Our target was the phosphocarrier protein HPr from Rossellomorea: MRVQKVNICLIRGLSATNTSYFVQRARSFSSHVTLYKEGCCANGKDLMEVLDLDVRFGNHVTVMTEGEDESHAIVALVALLSGS

The starting nanobody, numbered sequentially along its chain, was: QVQLVESGGGLVQAGGSLRLSCAASGFTLSFAALAWFRRAPGKEREFVAAIIWFFGNTYYADSVKGRFTISRDHAKNTVSLQMNSLRPEDTAVYYCAAARYGTRYPAREEKYDYWGQGTRVTVSA

Structure prediction before any mutation:
């Protein structure tokens, strides 16, 4: 299991388009992906759950990955959320 | 093998209290959502309460707020439901459920992958 807290540097946060891209990238990994923000968890591979999390610029989000490619997944997904 | 085993059900008079327990095994609880659902005779299963294991956030159905408390014990890998001020309408089979990797919608039963066998609670007038 890998866990990392991220400061969101996407100016539009996870907009509808950014969320779609994030979820697509998360689904490319075999690992499970969980996002946590301010008391709420979301399945990072579920578009509606991530949209309803309402991730905005400057928010702090915790990413968790668990599975065979968890280390690769967390690096890629954290880079996405931090604007890299 | 993920296992959820409920205990603590029984017969109690209205206004009384019971404590249900759910022992979880076979997975790391981490970001899991653990919940209690109940099924009254002739009714569909309904959400009662949930807790996010790692963060401790809790969720309650409106019908039980202020009367029921969900809690976790990290040392025992258990989730408990303290049920106070019980009413006859609380009579049901209570099920422990888990969403191993969490869910945004802890009140939706289709988000839960693992279920216990249930424990019966009867509240007499």
């Amino acid at each position: 299991m890998r866990v990392q807290k991220v400061n969101i540097c996407l100016i539009r946060g996870l907009s509808a388009t950014n969320t779609s891209y994030f979820v697509q990238r998360a689904r490319s990994f075999s690992s499970h992906v969980t996002l946590y923000k301010e008391g709420c968890c979301a399945n990072g591979k579920d578009l509606m759950e991530v949209l309803d999390l309402d991730v905005r610029f400057g928010n702090h989000v915790t990413v968790m990955t668990e599975g065979e490619d968890e280390s690769h997944a967390i690096v890629a997904l954290v880079a996405l959320l931090s604007g890299s | 093998q993920v296992q959820l085993v409920e205990s603590g059900g029984g017969l109690v008079q209205a206004g009384g209290s019971l404590r249900l327990s759910c022992a979880a095994s076979g997975f790391t609880l981490s970001f899991a959502a653990l919940a209690w659902f109940r099924r009254a005779p002739g009714k569909e299963r309904e959400f009662v309460a949930a807790i996010i294991w790692f963060f401790g956030n809790t969720y309650y159905a409106d019908s039980v707020k202020g009367r029921f408390t969900i809690s976790r014990d990290h040392a025992k890998n258990t989730v408990s439901l303290q049920m106070n001020s019980l009413r006859p309408e609380d009579t049901a089979v209570y099920y422990c459920a888990a969403a191993r990797y969490g869910t945004r919608y802890p009140a939706r039963e289709e988000k839960y992958d693992y279920w216990g066998q249930g424990t019966r609670v009867t509240v007499s007038a």

All structures and binding changes here were predicted by computation, and none was confirmed by measurement.

The first mutant combined Phe31Arg and Arg104His. Phe31, in CDR1, lay against target Val3, Thr34 and Met64, while Arg104, in CDR3, touched target Cys40, Cys41, Ala42, Glu49 and Asp52. The predicted interface was far worse than the starting one. No reliable pose emerged; a charge beside hydrophobic side chains may have contributed.

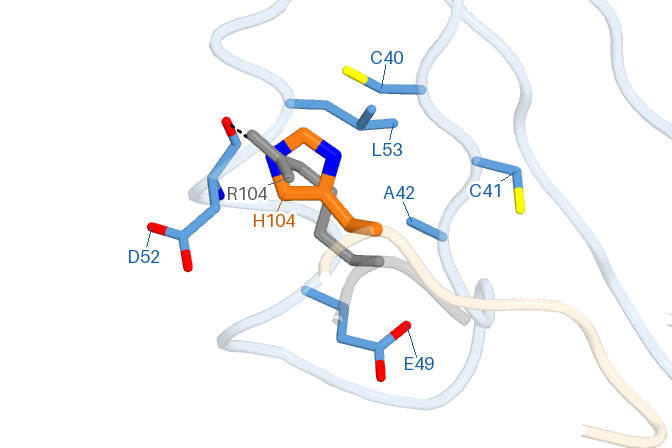
Arg104His near target Cys41, Glu49 and Asp52, with the old side chain gray, the new one orange and target residues blue. Throughout, dashed lines are the polar contacts of just the one model drawn; the description keeps to bonds found in a majority of the models.

Next came Tyr101Leu with Arg104Phe, both in CDR3. Tyr101 hydrogen-bonded to target His32 and leaned on Glu66. In silico, affinity fell steeply from the start. The nanobody could not be placed with confidence, perhaps because both replacements removed polar groups facing a polar surface.

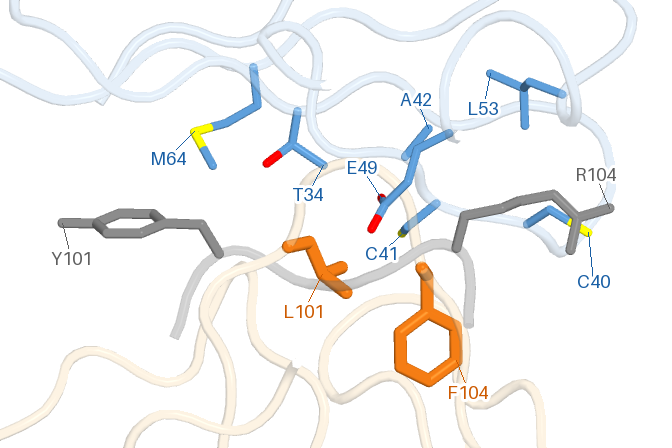
Arg104Phe and Tyr101Leu, laid onto the earlier pose, near target Thr34, Cys41 and Glu49.

Then Tyr101Ser accompanied Phe55Tyr and Tyr59Thr in CDR2. Phe55 rested on target Tyr36, and Tyr59 hydrogen-bonded to the backbone of target Gly39. The prediction was a gain, making this the best design so far. Tyr55 stayed on Tyr36, Thr59 made no lasting contact, and Ser101 kept the bonds to target His32 and Thr34 while touching Asn43. Binder Thr28 and Arg100 now reached target Glu66 and His32, respectively. The smaller serine may have let the loops settle closer, though no mutation was isolated.

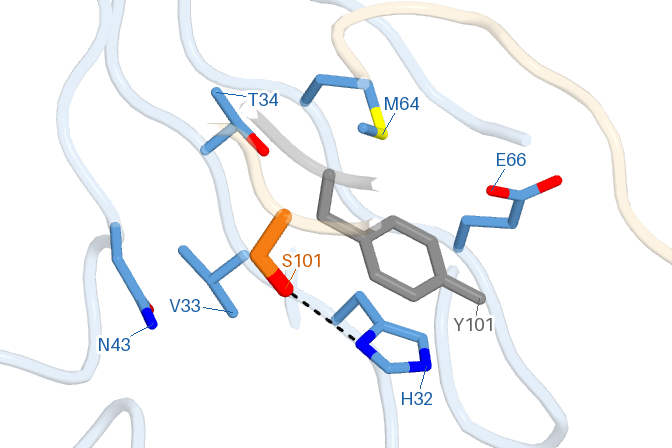
Tyr101Ser beside target His32, Thr34 and Asn43.

On that background came Phe31Met and the reversion Thr59Tyr. Phe31 touched target Val3, Thr34, Thr62 and Met64, while Thr59 had no steady partner. So here was the deal: predicted binding was far better, and both mutations were kept. Met31 spread across target Met1, His32, Val33, Thr34, Met64 and Thr65, and binder Ser30 and Phe54 joined the interface. Tyr59 did not recover its bond, hinting that a flexible hydrophobic chain at 31 mattered, although the mutations were not separated.

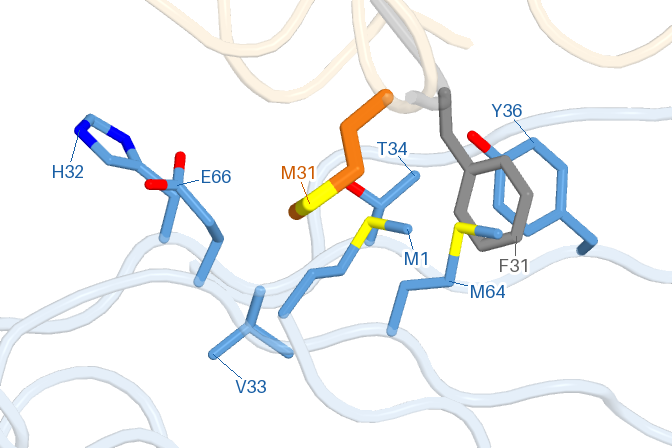
Phe31Met among target Met1, His32, Thr34 and Met64.

The following mutant carried Met31Leu, Ser101Tyr and Gly102Pro. Met31 and Ser101 flanked target His32, and Gly102 grazed target Thr34, Cys41, Asn43 and Glu49. The modelled interface was much worse than that of the best design so far. With no dependable pose, we could only suspect that proline constrained CDR3 or tyrosine crowded it.

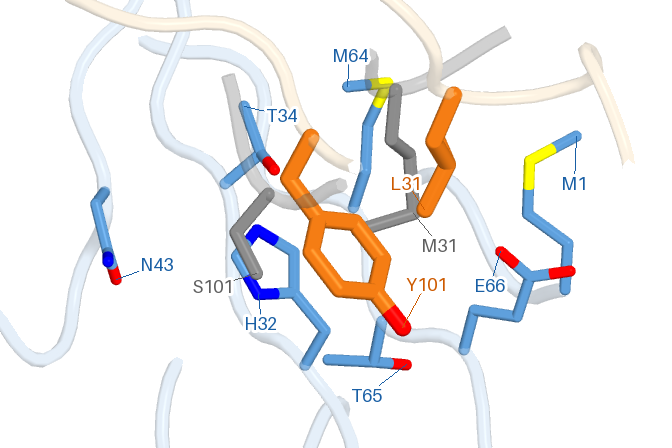
Met31Leu and Ser101Tyr near target His32, Thr34 and Met64.

Met31Leu then appeared with Tyr55Trp. Met31 covered the patch around target Met64, and Tyr55 touched target Tyr36 and Gly39. Computed affinity improved, and this became the best design so far. Leu31 kept methionine's partners and added target Glu66, while Trp55 spanned target Tyr36, Thr62 and Met64. Broader packing across these strands plausibly outweighed the hydrogen bonds lost by binder Ser30 and Asn57.

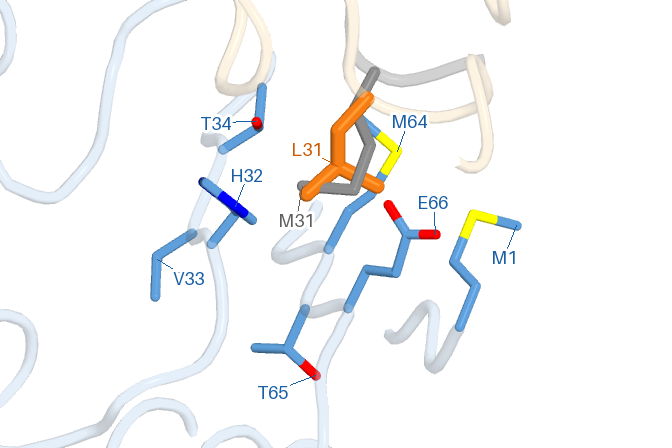
Met31Leu against target His32, Met64 and Glu66.

Leu31Ala, Gly102Ala and Arg104Gly came together. Leu31 filled its strand patch, Gly102 skimmed target Thr34, and Arg104 paired backbones with target Cys41. The computed verdict was a large loss, with no trustworthy pose. Trimming leucine and arginine probably removed too much packing surface.

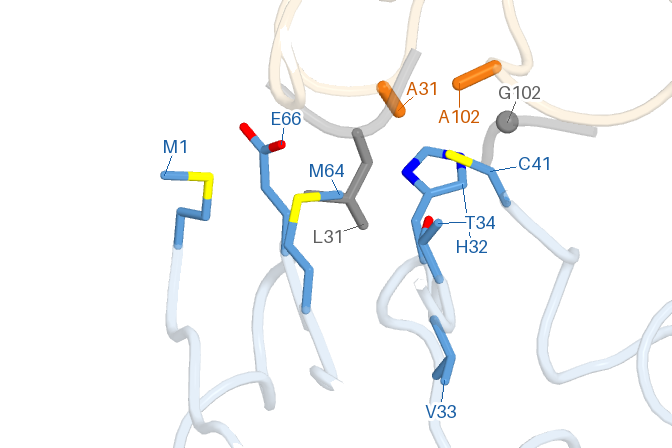
Leu31Ala and Gly102Ala near target Thr34, Cys41 and Met64.

Another mutant joined Thr28Asn, Leu31Asn and Lys111Tyr. Thr28 and Leu31 both contacted target Glu66, and Lys111, in CDR3, formed salt bridges with target Asp46 and Glu49. The upshot was far weaker predicted binding. The pose shifted, Asn31 bonded to target Arg12, and Asn28 and Tyr111 found no stable partners. Losing both a hydrophobic anchor and a complementary charge could explain the move.

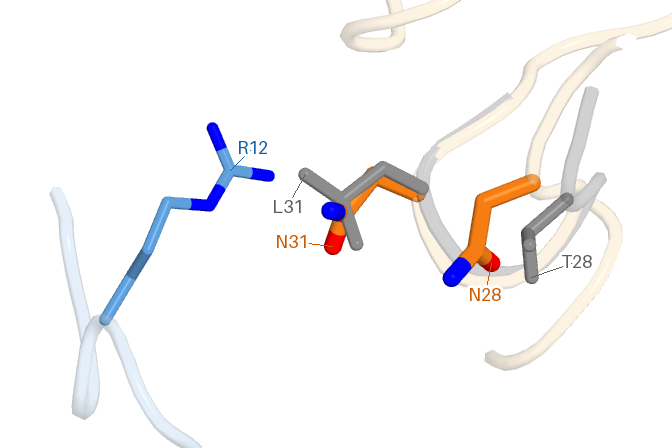
Leu31Asn and Thr28Asn with target Arg12, the old binder laid onto the new pose.

Arg100Ser was paired with Gly102Leu in CDR3. Arg100 lay against target His32 and hydrogen-bonded to it, while Gly102 only brushed the surface. The predicted interface fell far short of the best design so far. No convincing pose was found; the His32 contact may have been missed, or leucine may have lacked room.

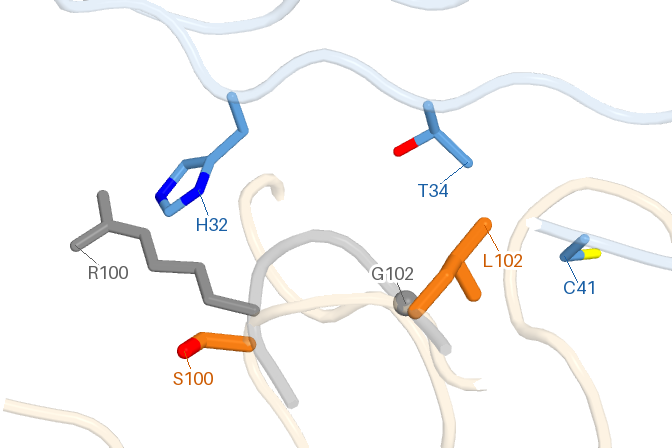
Gly102Leu and Arg100Ser near target His32, Thr34 and Cys41.

Then came Phe54Met and Tyr105Asn. Phe54, in CDR2, touched target Met1 and Met64; Tyr105, in CDR3, lay on the target's helical Glu49 and Asp52, bonding to the latter. In silico, affinity declined sharply. The placement was uncertain, but giving up broad aromatic faces plausibly weakened both patches.

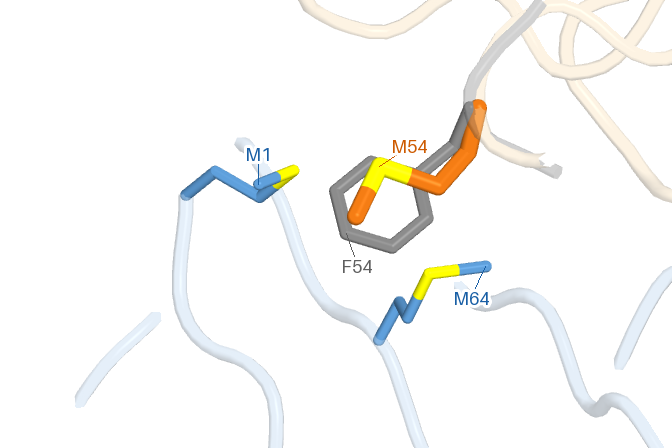
Phe54Met, laid onto the earlier pose, beside target Met1 and Met64.

Arg100Leu and Thr103Gln changed residues that hydrogen-bonded to target His32 and Glu49, respectively. The prediction was a heavy loss, without a clear pose. Leucine's side chain cannot hydrogen-bond, and glutamine may have been too long for threonine's place.

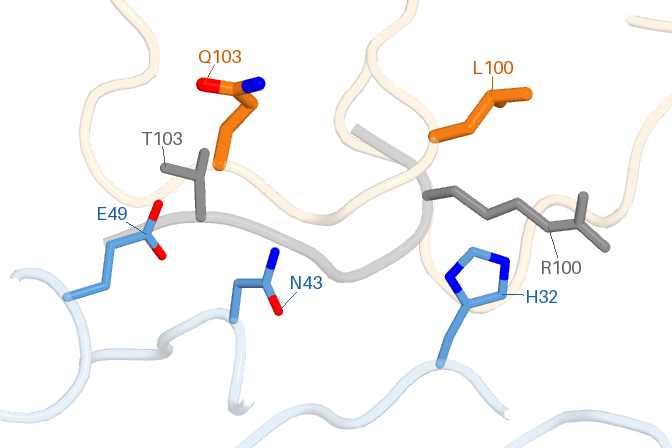
Thr103Gln and Arg100Leu near target His32, Asn43 and Glu49.

Leu31Tyr arrived with Asn57Gln. Leu31 lay across the target strands bearing His32 and Met64, and Asn57, in CDR2, bonded to target Tyr36. Put simply, this mutant was expected to bind far worse. Gln57 kept that bond, but Tyr31 traded target His32, Val33, Thr65 and Glu66 for Val3, and binder Phe54 lost its packing. The resemblance to Phe31 suggested that a ring fitted less well here.

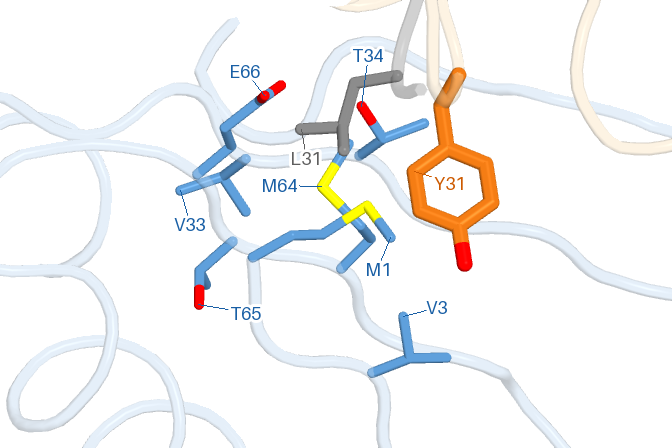
Leu31Tyr among target Met1, Val3, Thr34 and Met64.

In CDR1, Thr28Ala and Ser30Ala each removed a hydroxyl. Thr28 hydrogen-bonded to target Glu66, and Ser30 touched target Met1. The modelled interface was about equal to that of the best design so far, which stayed in place. Both alanines still touched those partners, so the hydroxyls appeared dispensable.

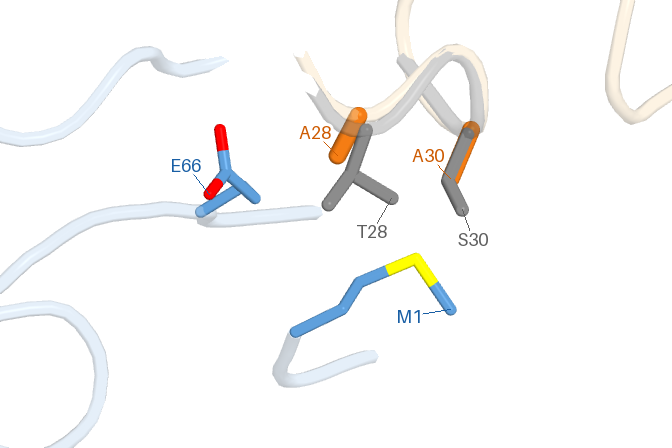
Ser30Ala and Thr28Ala beside target Met1 and Glu66.

Thr28Arg and Trp55Phe altered the partner of target Glu66 and the ring covering target Tyr36, Thr62 and Met64. Computed affinity declined. Arg28 touched Glu66 without a hydrogen bond, but alanine had also lacked it without evident cost. Phe55 kept the same partners, so the contacts did not explain the decline; a smaller ring or arginine's bulk might.

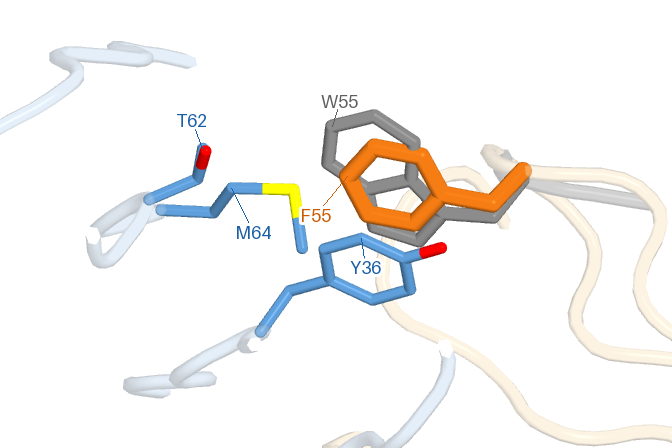
Trp55Phe against target Tyr36, Thr62 and Met64.

Ser101Phe came with Arg104Tyr. Ser101 bonded to target His32, and Arg104 lay along target Cys40, Ala42 and Glu49. The computed call was a large loss. Tyr104 kept the backbone bonds and even reached target Asp52 and Leu53, but Phe101 lost the His32 bond, and binder Leu31 left target Met1, Val33 and Thr34. Added bulk may have displaced CDR1, and losing a positive charge near Glu49 may also have hurt.

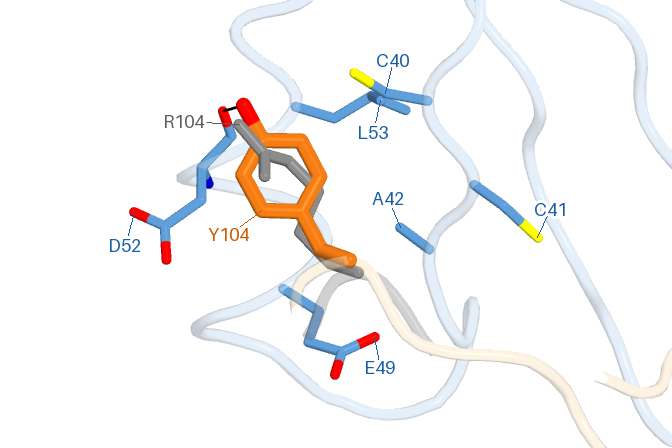
Arg104Tyr near target Cys40, Glu49, Asp52 and Leu53.

Tyr59Asn was combined with Thr103Lys. Tyr59 scarcely reached target Gly39, whereas Thr103 bonded to target Glu49. The story here was much poorer predicted binding, with no reliable pose. Despite its complementary charge, lysine may have been too long to fit.

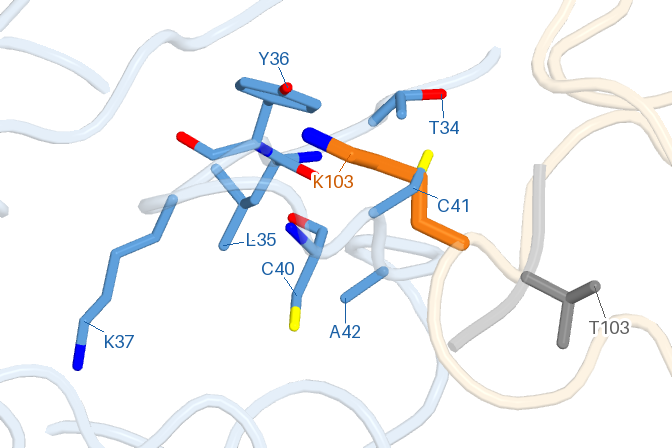
Thr103Lys, laid onto the earlier pose, near target Thr34, Tyr36 and Cys41.

The best design overall came from the Met31Leu and Tyr55Trp mutant. It differed from the start by Phe31Leu, Phe55Trp and Tyr101Ser, and was predicted to bind far better, with a confidently modelled interface.

Its sequence was: QVQLVESGGGLVQAGGSLRLSCAASGFTLSLAALAWFRRAPGKEREFVAAIIWFWGNTYYADSVKGRFTISRDHAKNTVSLQMNSLRPEDTAVYYCAAARSGTRYPAREEKYDYWGQGTRVTVSA

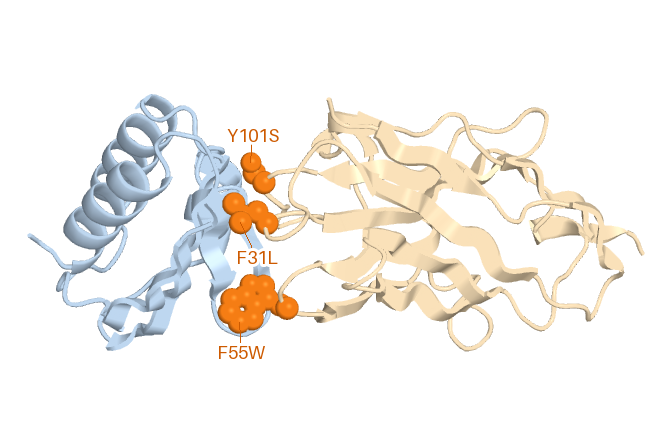
The final complex, with HPr pale blue, the nanobody pale orange and side chains that differ from the start as orange spheres.

So what did HPr want? Because mutations always came in groups, these preferences remained inferences. On the target's strands, the predictions favored leucine or methionine at binder position 31, a broad aromatic at 55, and phenylalanine at 54. In CDR3, they favored small, polar Ser101 and Arg100 against target His32, with binder Thr103, Arg104, Tyr105 and Lys111 meeting the target's acidic Asp46, Glu49 and Asp52. Binder positions 28 and 30 tolerated alanine. The predictions argued against aromatic, polar or tiny residues at 31, added bulk at 101 through 103, and giving up CDR3's positive charges.